A lone aspartate sits in a loop beside the mostly helical, largely nonpolar site considered here. The target is a tetratricopeptide repeat family protein from Bacillaceae, possibly just one domain of it, and the binder is a 115-residue nanobody. Every structure and binding outcome described here is computed, not measured.

Target: MEKLDEPDVHFMLGMSYYQLGSLPHALSSLKRAVELNGDDVDARFQYGLCLAQLEQVDEALNEFRQVVEKDKNHADAFFNLGVAYAYKDQVQLALDSFNQALDIQPGHMLAANGKKTIENALK

Starting nanobody: EVQLVESGGGLVQTGDSLRLSCAASGSTSSIFYMAWFRQAPGKQRELVARVSNQGSTEYADFAKVRFTISRDTAKQTVYLQMSSLRPEDTAVYYCAVYSLLGTYWGQGTQVTVSS

Predicted starting complex, target first:
Amino acid sequence: MEKLDEPDVHFMLGMSYYQLGSLPHALSSLKRAVELNGDDVDARFQYGLCLAQLEQVDEALNEFRQVVEKDKNHADAFFNLGVAYAYKDQVQLALDSFNQALDIQPGHMLAANGKKTIENALK
Amino acid sequence: EVQLVESGGGLVQTGDSLRLSCAASGSTSSIFYMAWFRQAPGKQRELVARVSNQGSTEYADFAKVRFTISRDTAKQTVYLQMSSLRPEDTAVYYCAVYSLLGTYWGQGTQVTVSS
């Protein structure tokens, strides 16, 4: 049997808690996965999602920024940056982030909807 | 899906106050803004006020002094406190929600201000 290394164990546990809706436990496990392997873009992205769902928006922003720094083609991370910026009333940064997600993935429906919703609200 | 239920409308006299409320239910975690619009007979629907998740507000010119929008994020409910009401405030008042999934509208609540 192949042995999973320690950060992968924490990541898998965190994802299981996340899917079950146990957000505090998911957060603790995902944080540990990122601490043990800071270069794991997937783990960092999921940690950001958990932070955002727990409404820890400043921390989620920080994690999503690090995701896009390491993977400049991560459309979902740009989308989630846009959501976080919109939540904080940073409207232009939200629109810029949604546009970047759409530049990477033109069919990104949630980024298109988020952009349209903000544009309609400002009319 | 987001469902919106307005309440608090009615018939009042000039100078009275009313508080409108609108409760959002369903897929509410992605809401960016909540707002009140109104539509007077024979007129276009117009923004009254809008409030963000962070409490930042925007008011139409006619509302800036007499109306206050507020939001209870725990209940996903938006309020419009209207004071010093005038006959020209007579309208159907609509709650609106701006979310990742789109813009959603309530059914409206009638406010009638008599002389």

Numbering is sequential along each chain, not an antibody scheme. Every change is to the nanobody, and each variant is compared with the baseline, the best design so far.

## Variant 1

Phe32, in CDR1, rests against the target's Ala86 and Ile118. Is Phe32Trp bad news for binding?

Result: No, predicted binding rises, and Trp32 joins the baseline. It keeps both contacts and adds the target's Phe98, Gly114 and Thr117. The larger ring probably fills the space between the helices better.

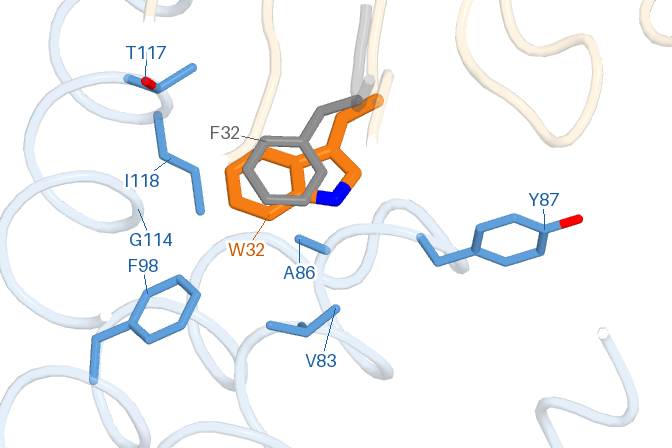
Phe32Trp near the target's Ala86, Phe98 and Ile118, with the old side chain gray, the new one orange and target residues blue. Dashes in these pictures mark polar contacts in a single prediction; a bond that most other predictions lack is treated as absent in the text.

## Variant 2

Tyr33 hydrogen-bonds to the target's Asp89 and lies against Ala121, while CDR3's Tyr98 covers the target's Thr117, Asn120 and Ala121. Would Tyr33Lys with Tyr98Val hurt the binder's grip?

Result: Yes, predicted binding weakens sharply, and no reliable bound arrangement emerges. Removing two rings around the target's Ala121 may cost too much packing.

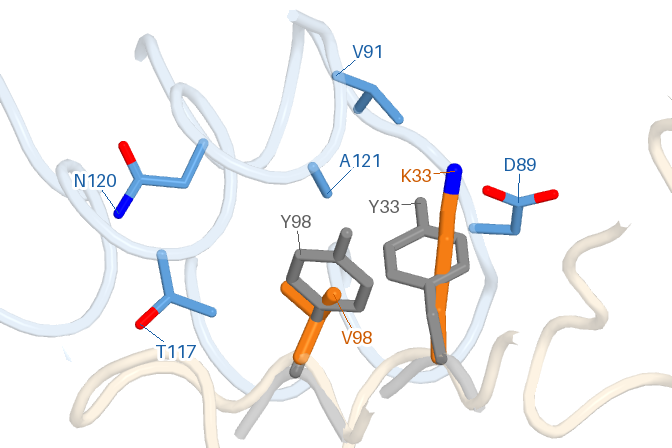
Tyr33Lys and Tyr98Val, overlaid on the earlier pose, near the target's Asp89, Thr117 and Ala121.

## Variant 3

Tyr33 has the same contacts, and CDR2's Asn53 grazes the target's Tyr87. Does Tyr33Arg with Asn53Gln damage binding?

Result: It does; predicted binding suffers badly, with no trustworthy pose. Despite the target's nearby Asp89, a positive charge at 33 may be unsuitable, though neither it nor Lys33 is tested alone.

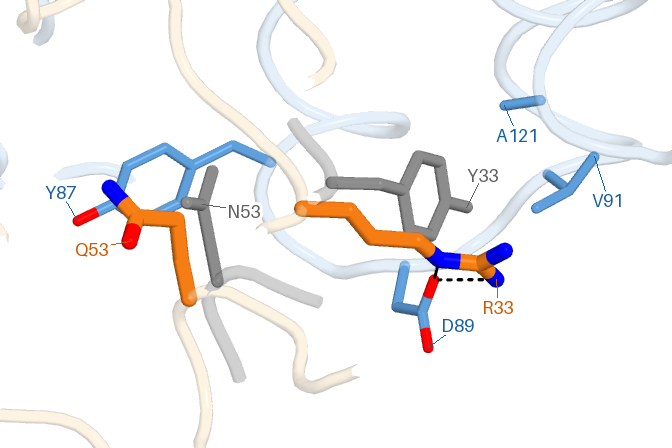
Tyr33Arg and Asn53Gln near the target's Tyr87, Asp89 and Ala121.

## Variant 4

In CDR3, Ser99's backbone hydrogen-bonds to the target's Thr117, and Leu100 touches the target's Phe79 and Val83. Do Ser99Asn and Leu100Val make the binder stick better?

Result: Yes, modelled binding improves, and both are kept. Asn99 retains the backbone bond, while Val100 touches only Phe79. These contacts do not explain the gain, and neither change can claim it alone.

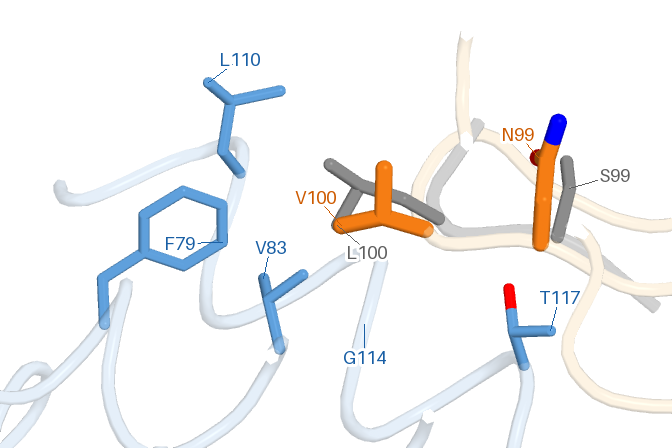
Ser99Asn and Leu100Val near the target's Phe79, Val83 and Thr117.

## Variant 5

CDR1's Ser30 leans on the target's Tyr87, and Tyr33 still bridges the target's Asp89 and Ala121. Ser30Asn with Tyr33Ile: keep, cut or indifferent?

Result: Cut; predicted binding is far worse. Asn30 hydrogen-bonds to Tyr87, but Ile33 loses Asp89 and only brushes Ala121. Trp32 trades the target's Phe98, Gly114 and Thr117 for Asp89 and Ala121, and this displacement probably outweighs the new bonds.

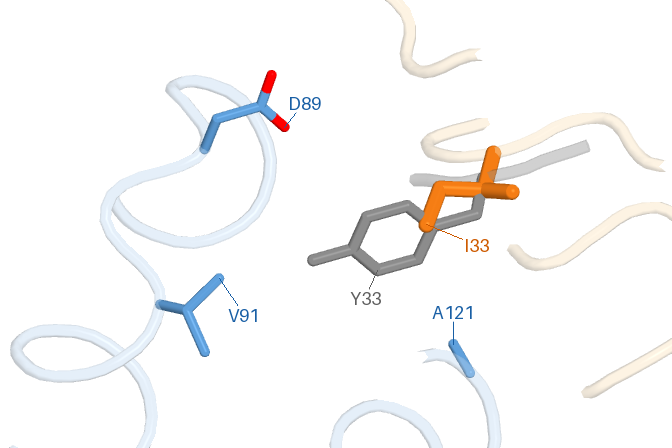
Tyr33Ile near the target's Asp89, Val91 and Ala121.

## Variant 6

CDR3's Leu101 skims the target's Leu110 and Thr117. Does Leu101Tyr strengthen, weaken or preserve binding?

Result: It preserves binding, by this estimate, and the baseline keeps Leu101. Tyr101 settles against Leu110, and the nanobody's Arg50 reaches the target's Leu122, apparently to little effect.

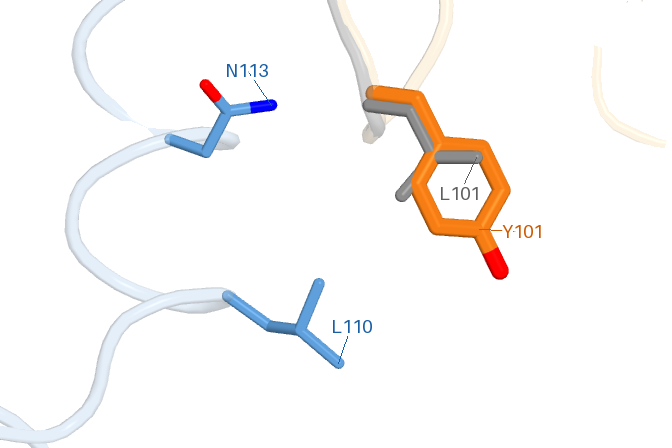
Leu101Tyr near the target's Leu110 and Asn113.

## Variant 7

CDR3's Thr103 makes no consistent contact with the target. Is Thr103Asp bad news?

Result: No, computed binding rises, and Asp103 is carried forward. It only grazes the target's Thr117 and Asn120, but Tyr33 gains packing against the target's Leu122, and Arg50 against both Ala121 and Leu122. The benefit may be indirect, through how the nanobody sits.

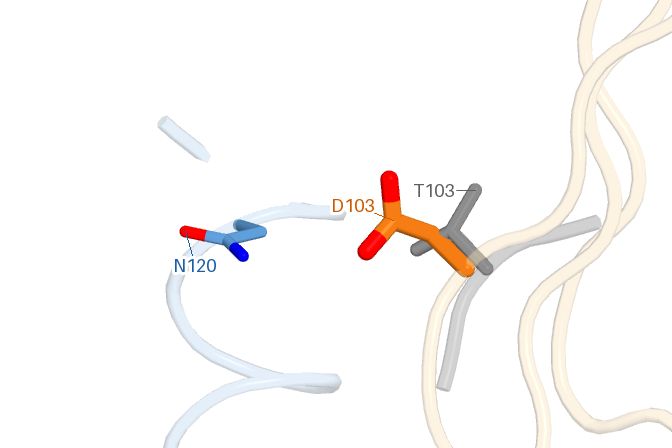
Thr103Asp near the target's Asn120.

## Variant 8

CDR2's Ser52 touches and hydrogen-bonds to the target's Asp89, while Leu101 skims the target's Leu110, Asn113 and Thr117. Would Ser52Gly with Leu101Tyr hurt the grip?

Result: Yes, predicted binding weakens. Tyr101 meets Leu110, and the backbones of Asn53 and Gln54 bond to Asp89 in the serine's place. Tyr33 swaps the target's Leu122 for Val91, and Ser30 leaves the target's Tyr87. Since Leu101Tyr was neutral earlier, the glycine is the likelier cause.

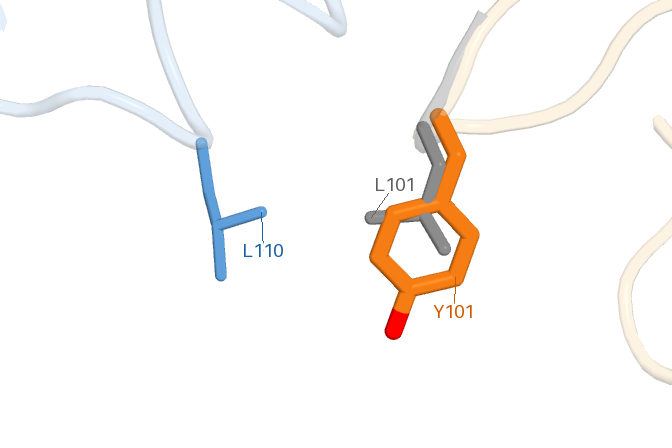
Leu101Tyr near the target's Leu110.

## Variant 9

Ser52 bonds to the target's Asp89, and Asn99's backbone to the target's Thr117. Does Ser52Gly with Asn99Thr damage binding?

Result: It does; modelled binding falls steeply. Thr99 keeps the backbone bond, and the backbone of nanobody residues 53 to 55 engages Asp89. Ser30 loses the target's Tyr87 and Tyr33 its Leu122, but the contacts do not explain so large a drop.

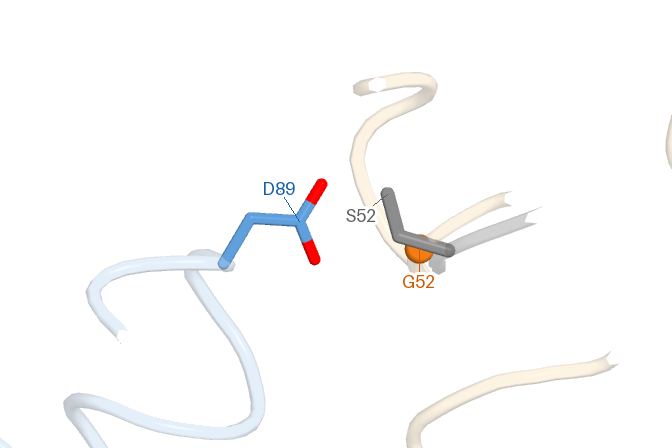
Ser52Gly, made alongside Asn99Thr, near the target's Asp89.

## Variant 10

Ser52 still holds the target's Asp89 through its hydroxyl. Does Ser52Gly alone make the binder stick better?

Result: No, predicted binding is worse. The backbone bonds to Asp89 form again, but Tyr33 loses the target's Leu122, suggesting that the rearranged loop suits this tyrosine poorly. The steeper fall in variant 9 points to an added cost from Thr99.

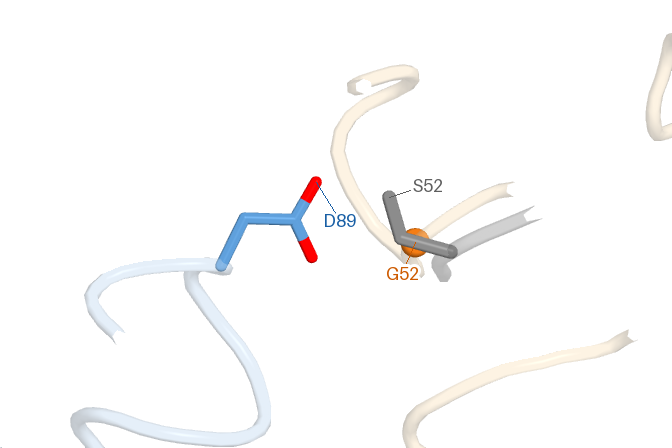
Ser52Gly near the target's Asp89.

## Variant 11

Tyr33 now rests on the target's Ala121 and Leu122, and Ser52 bonds to the target's Asp89. Tyr33Ile with Ser52Gly: keep, cut or indifferent?

Result: Keep; predicted binding improves, and both enter the baseline. Ile33 lies against Ala121 and the backbone of residues 53 to 55 bonds to Asp89, although Arg50 loses its packing on Ala121. Gly52 alone was unfavorable, so Ile33 makes the difference here. Perhaps the smaller side chain leaves room for CDR2 to close around the aspartate.

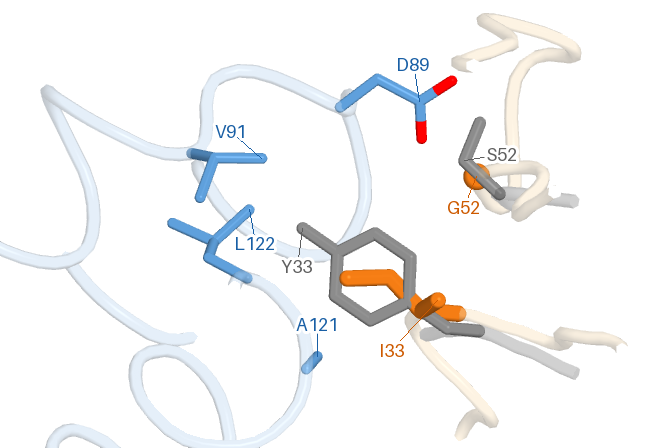
Tyr33Ile and Ser52Gly near the target's Asp89, Ala121 and Leu122.

## Variant 12

CDR2's Arg50 hydrogen-bonds to the backbone of the target's Ala121 and touches Leu122. In CDR3, Gly102's backbone bonds to the target's Thr117. Does Arg50Val with Gly102Ile strengthen, weaken or preserve binding?

Result: It weakens binding greatly, by this estimate, leaving no dependable pose. Valine cannot make arginine's side-chain bond, and isoleucine may crowd the helix; either could be responsible.

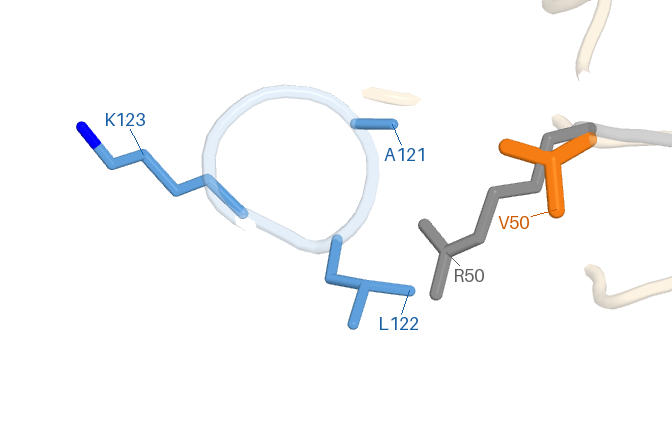
Arg50Val, overlaid on the earlier pose, near the target's Ala121, Leu122 and Lys123.

## Variant 13

Ser30 touches the target's Tyr87, and Trp32 spans the target's Val83, Ala86, Phe98, Gly114, Thr117 and Ile118. Is Ser30Asn with Trp32Phe bad news?

Result: Yes, predicted binding suffers heavily. Asn30 finds no lasting contact, and Phe32 reaches only Ala86 and Ile118. This fits variant 1, though the asparagine may share the blame.

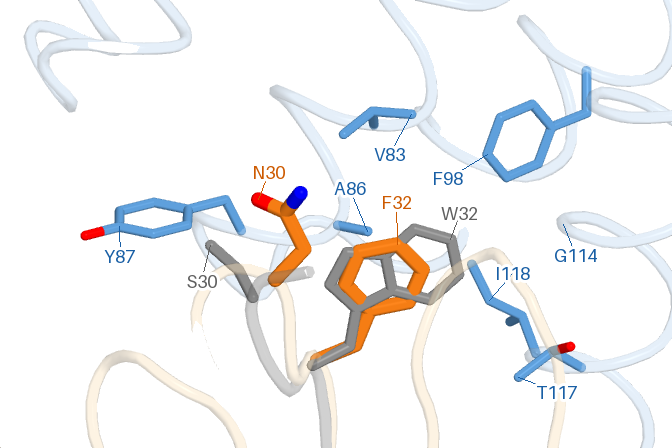
Trp32Phe and Ser30Asn near the target's Ala86, Tyr87, Phe98 and Ile118.

## Variant 14

Asn53 hydrogen-bonds to the backbone of the target's Tyr87 and, through its own backbone, to Asp89. Val100 touches the target's Phe79. Would Asn53Tyr with Val100Asn hurt the grip?

Result: Yes, computed binding weakens. Tyr53 keeps the Asp89 bond but only packs against Tyr87, as Trp32 now does too. Asn100 leaves Phe79 and brushes the target's Asn113, Gly114 and Thr117. The lost hydrogen bond and the lost nonpolar contact could each matter.

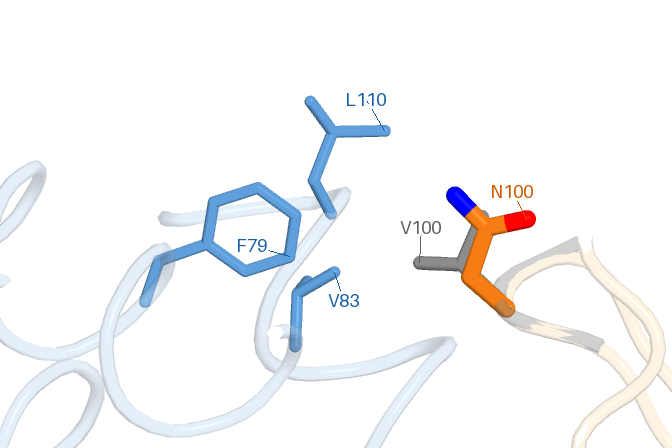
Val100Asn near the target's Phe79, Val83 and Leu110.

## Variant 15

Gly102's backbone bonds to the target's Thr117, and Asp103 grazes the target's Asn120. Does Gly102Leu with Asp103Ser damage binding?

Result: It does; predicted binding drops severely, with no credible pose. Both variants that enlarge Gly102 end this way, suggesting little room there, although each carries a second change.

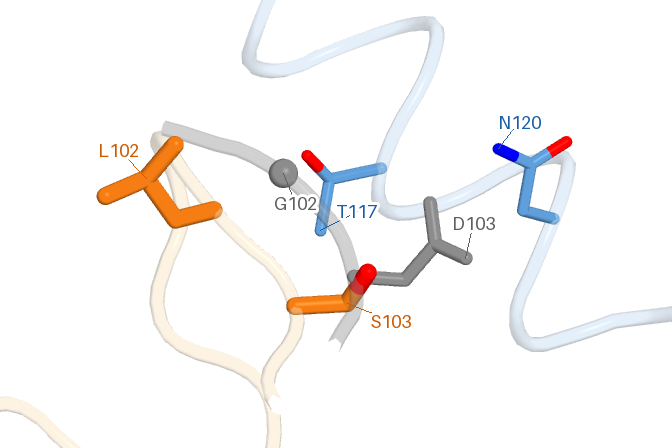
Gly102Leu and Asp103Ser near the target's Thr117 and Asn120.

## Variant 16

Ser30 rests on the target's Tyr87, and Asp103 lightly touches the target's Asn120. Do Ser30Asn and Asp103Glu make the binder stick better?

Result: No, modelled binding is worse. Glu103 grazes Asn120 as before, while Asn30 only skims Tyr87. Every variant carrying Asn30 loses ground, which casts suspicion on it without isolating it.

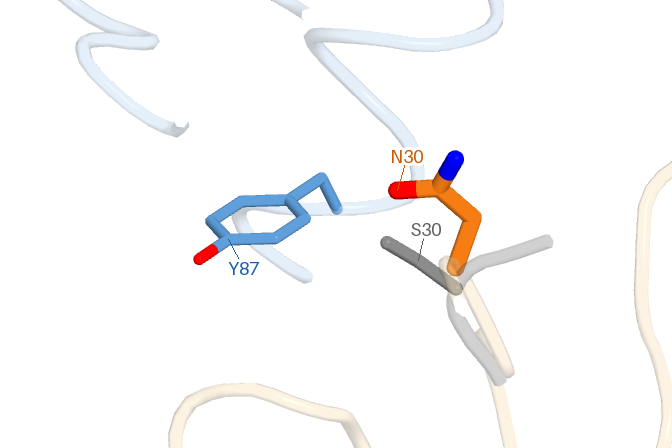
Ser30Asn near the target's Tyr87.

## What the target wants

The best design is variant 11, carrying Phe32Trp, Tyr33Ile, Ser52Gly, Ser99Asn, Leu100Val and Thr103Asp. It is predicted to bind far better than the starting nanobody, with a confidently modelled interface.

Final nanobody: EVQLVESGGGLVQTGDSLRLSCAASGSTSSIWIMAWFRQAPGKQRELVARVGNQGSTEYADFAKVRFTISRDTAKQTVYLQMSSLRPEDTAVYYCAVYNVLGDYWGQGTQVTVSS

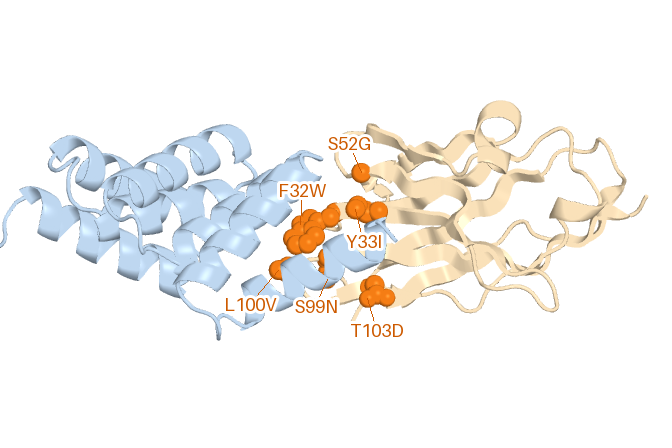
The final complex, with the target pale blue, the binder pale orange and side chains that differ from the start as orange spheres.

The predictions favor a large aromatic residue at nanobody position 32, where tryptophan fills the patch around the target's Ala86, Phe98 and Ile118. They favor Ile33 and Gly52 as a pair, with CDR2's backbone and Ser56 bonding to the target's Asp89. Polar Asn53 and Gln54 hold the backbone of the target's Tyr87, and small Ser30 rests against that residue.

Along the target's last helix, the favored design keeps long, hydrogen-bonding Arg50 and aromatic Tyr98 at Ala121, with backbone bonds from Asn99 and Gly102 to Thr117. Nonpolar Val100 meets the target's Phe79, and Asp103 seems to help from the edge.

The predictions argue against Gly52 beside Tyr33 and, less firmly because the changes come in pairs, against positive charge at 33, bulk at 102, Asn30 and Thr99.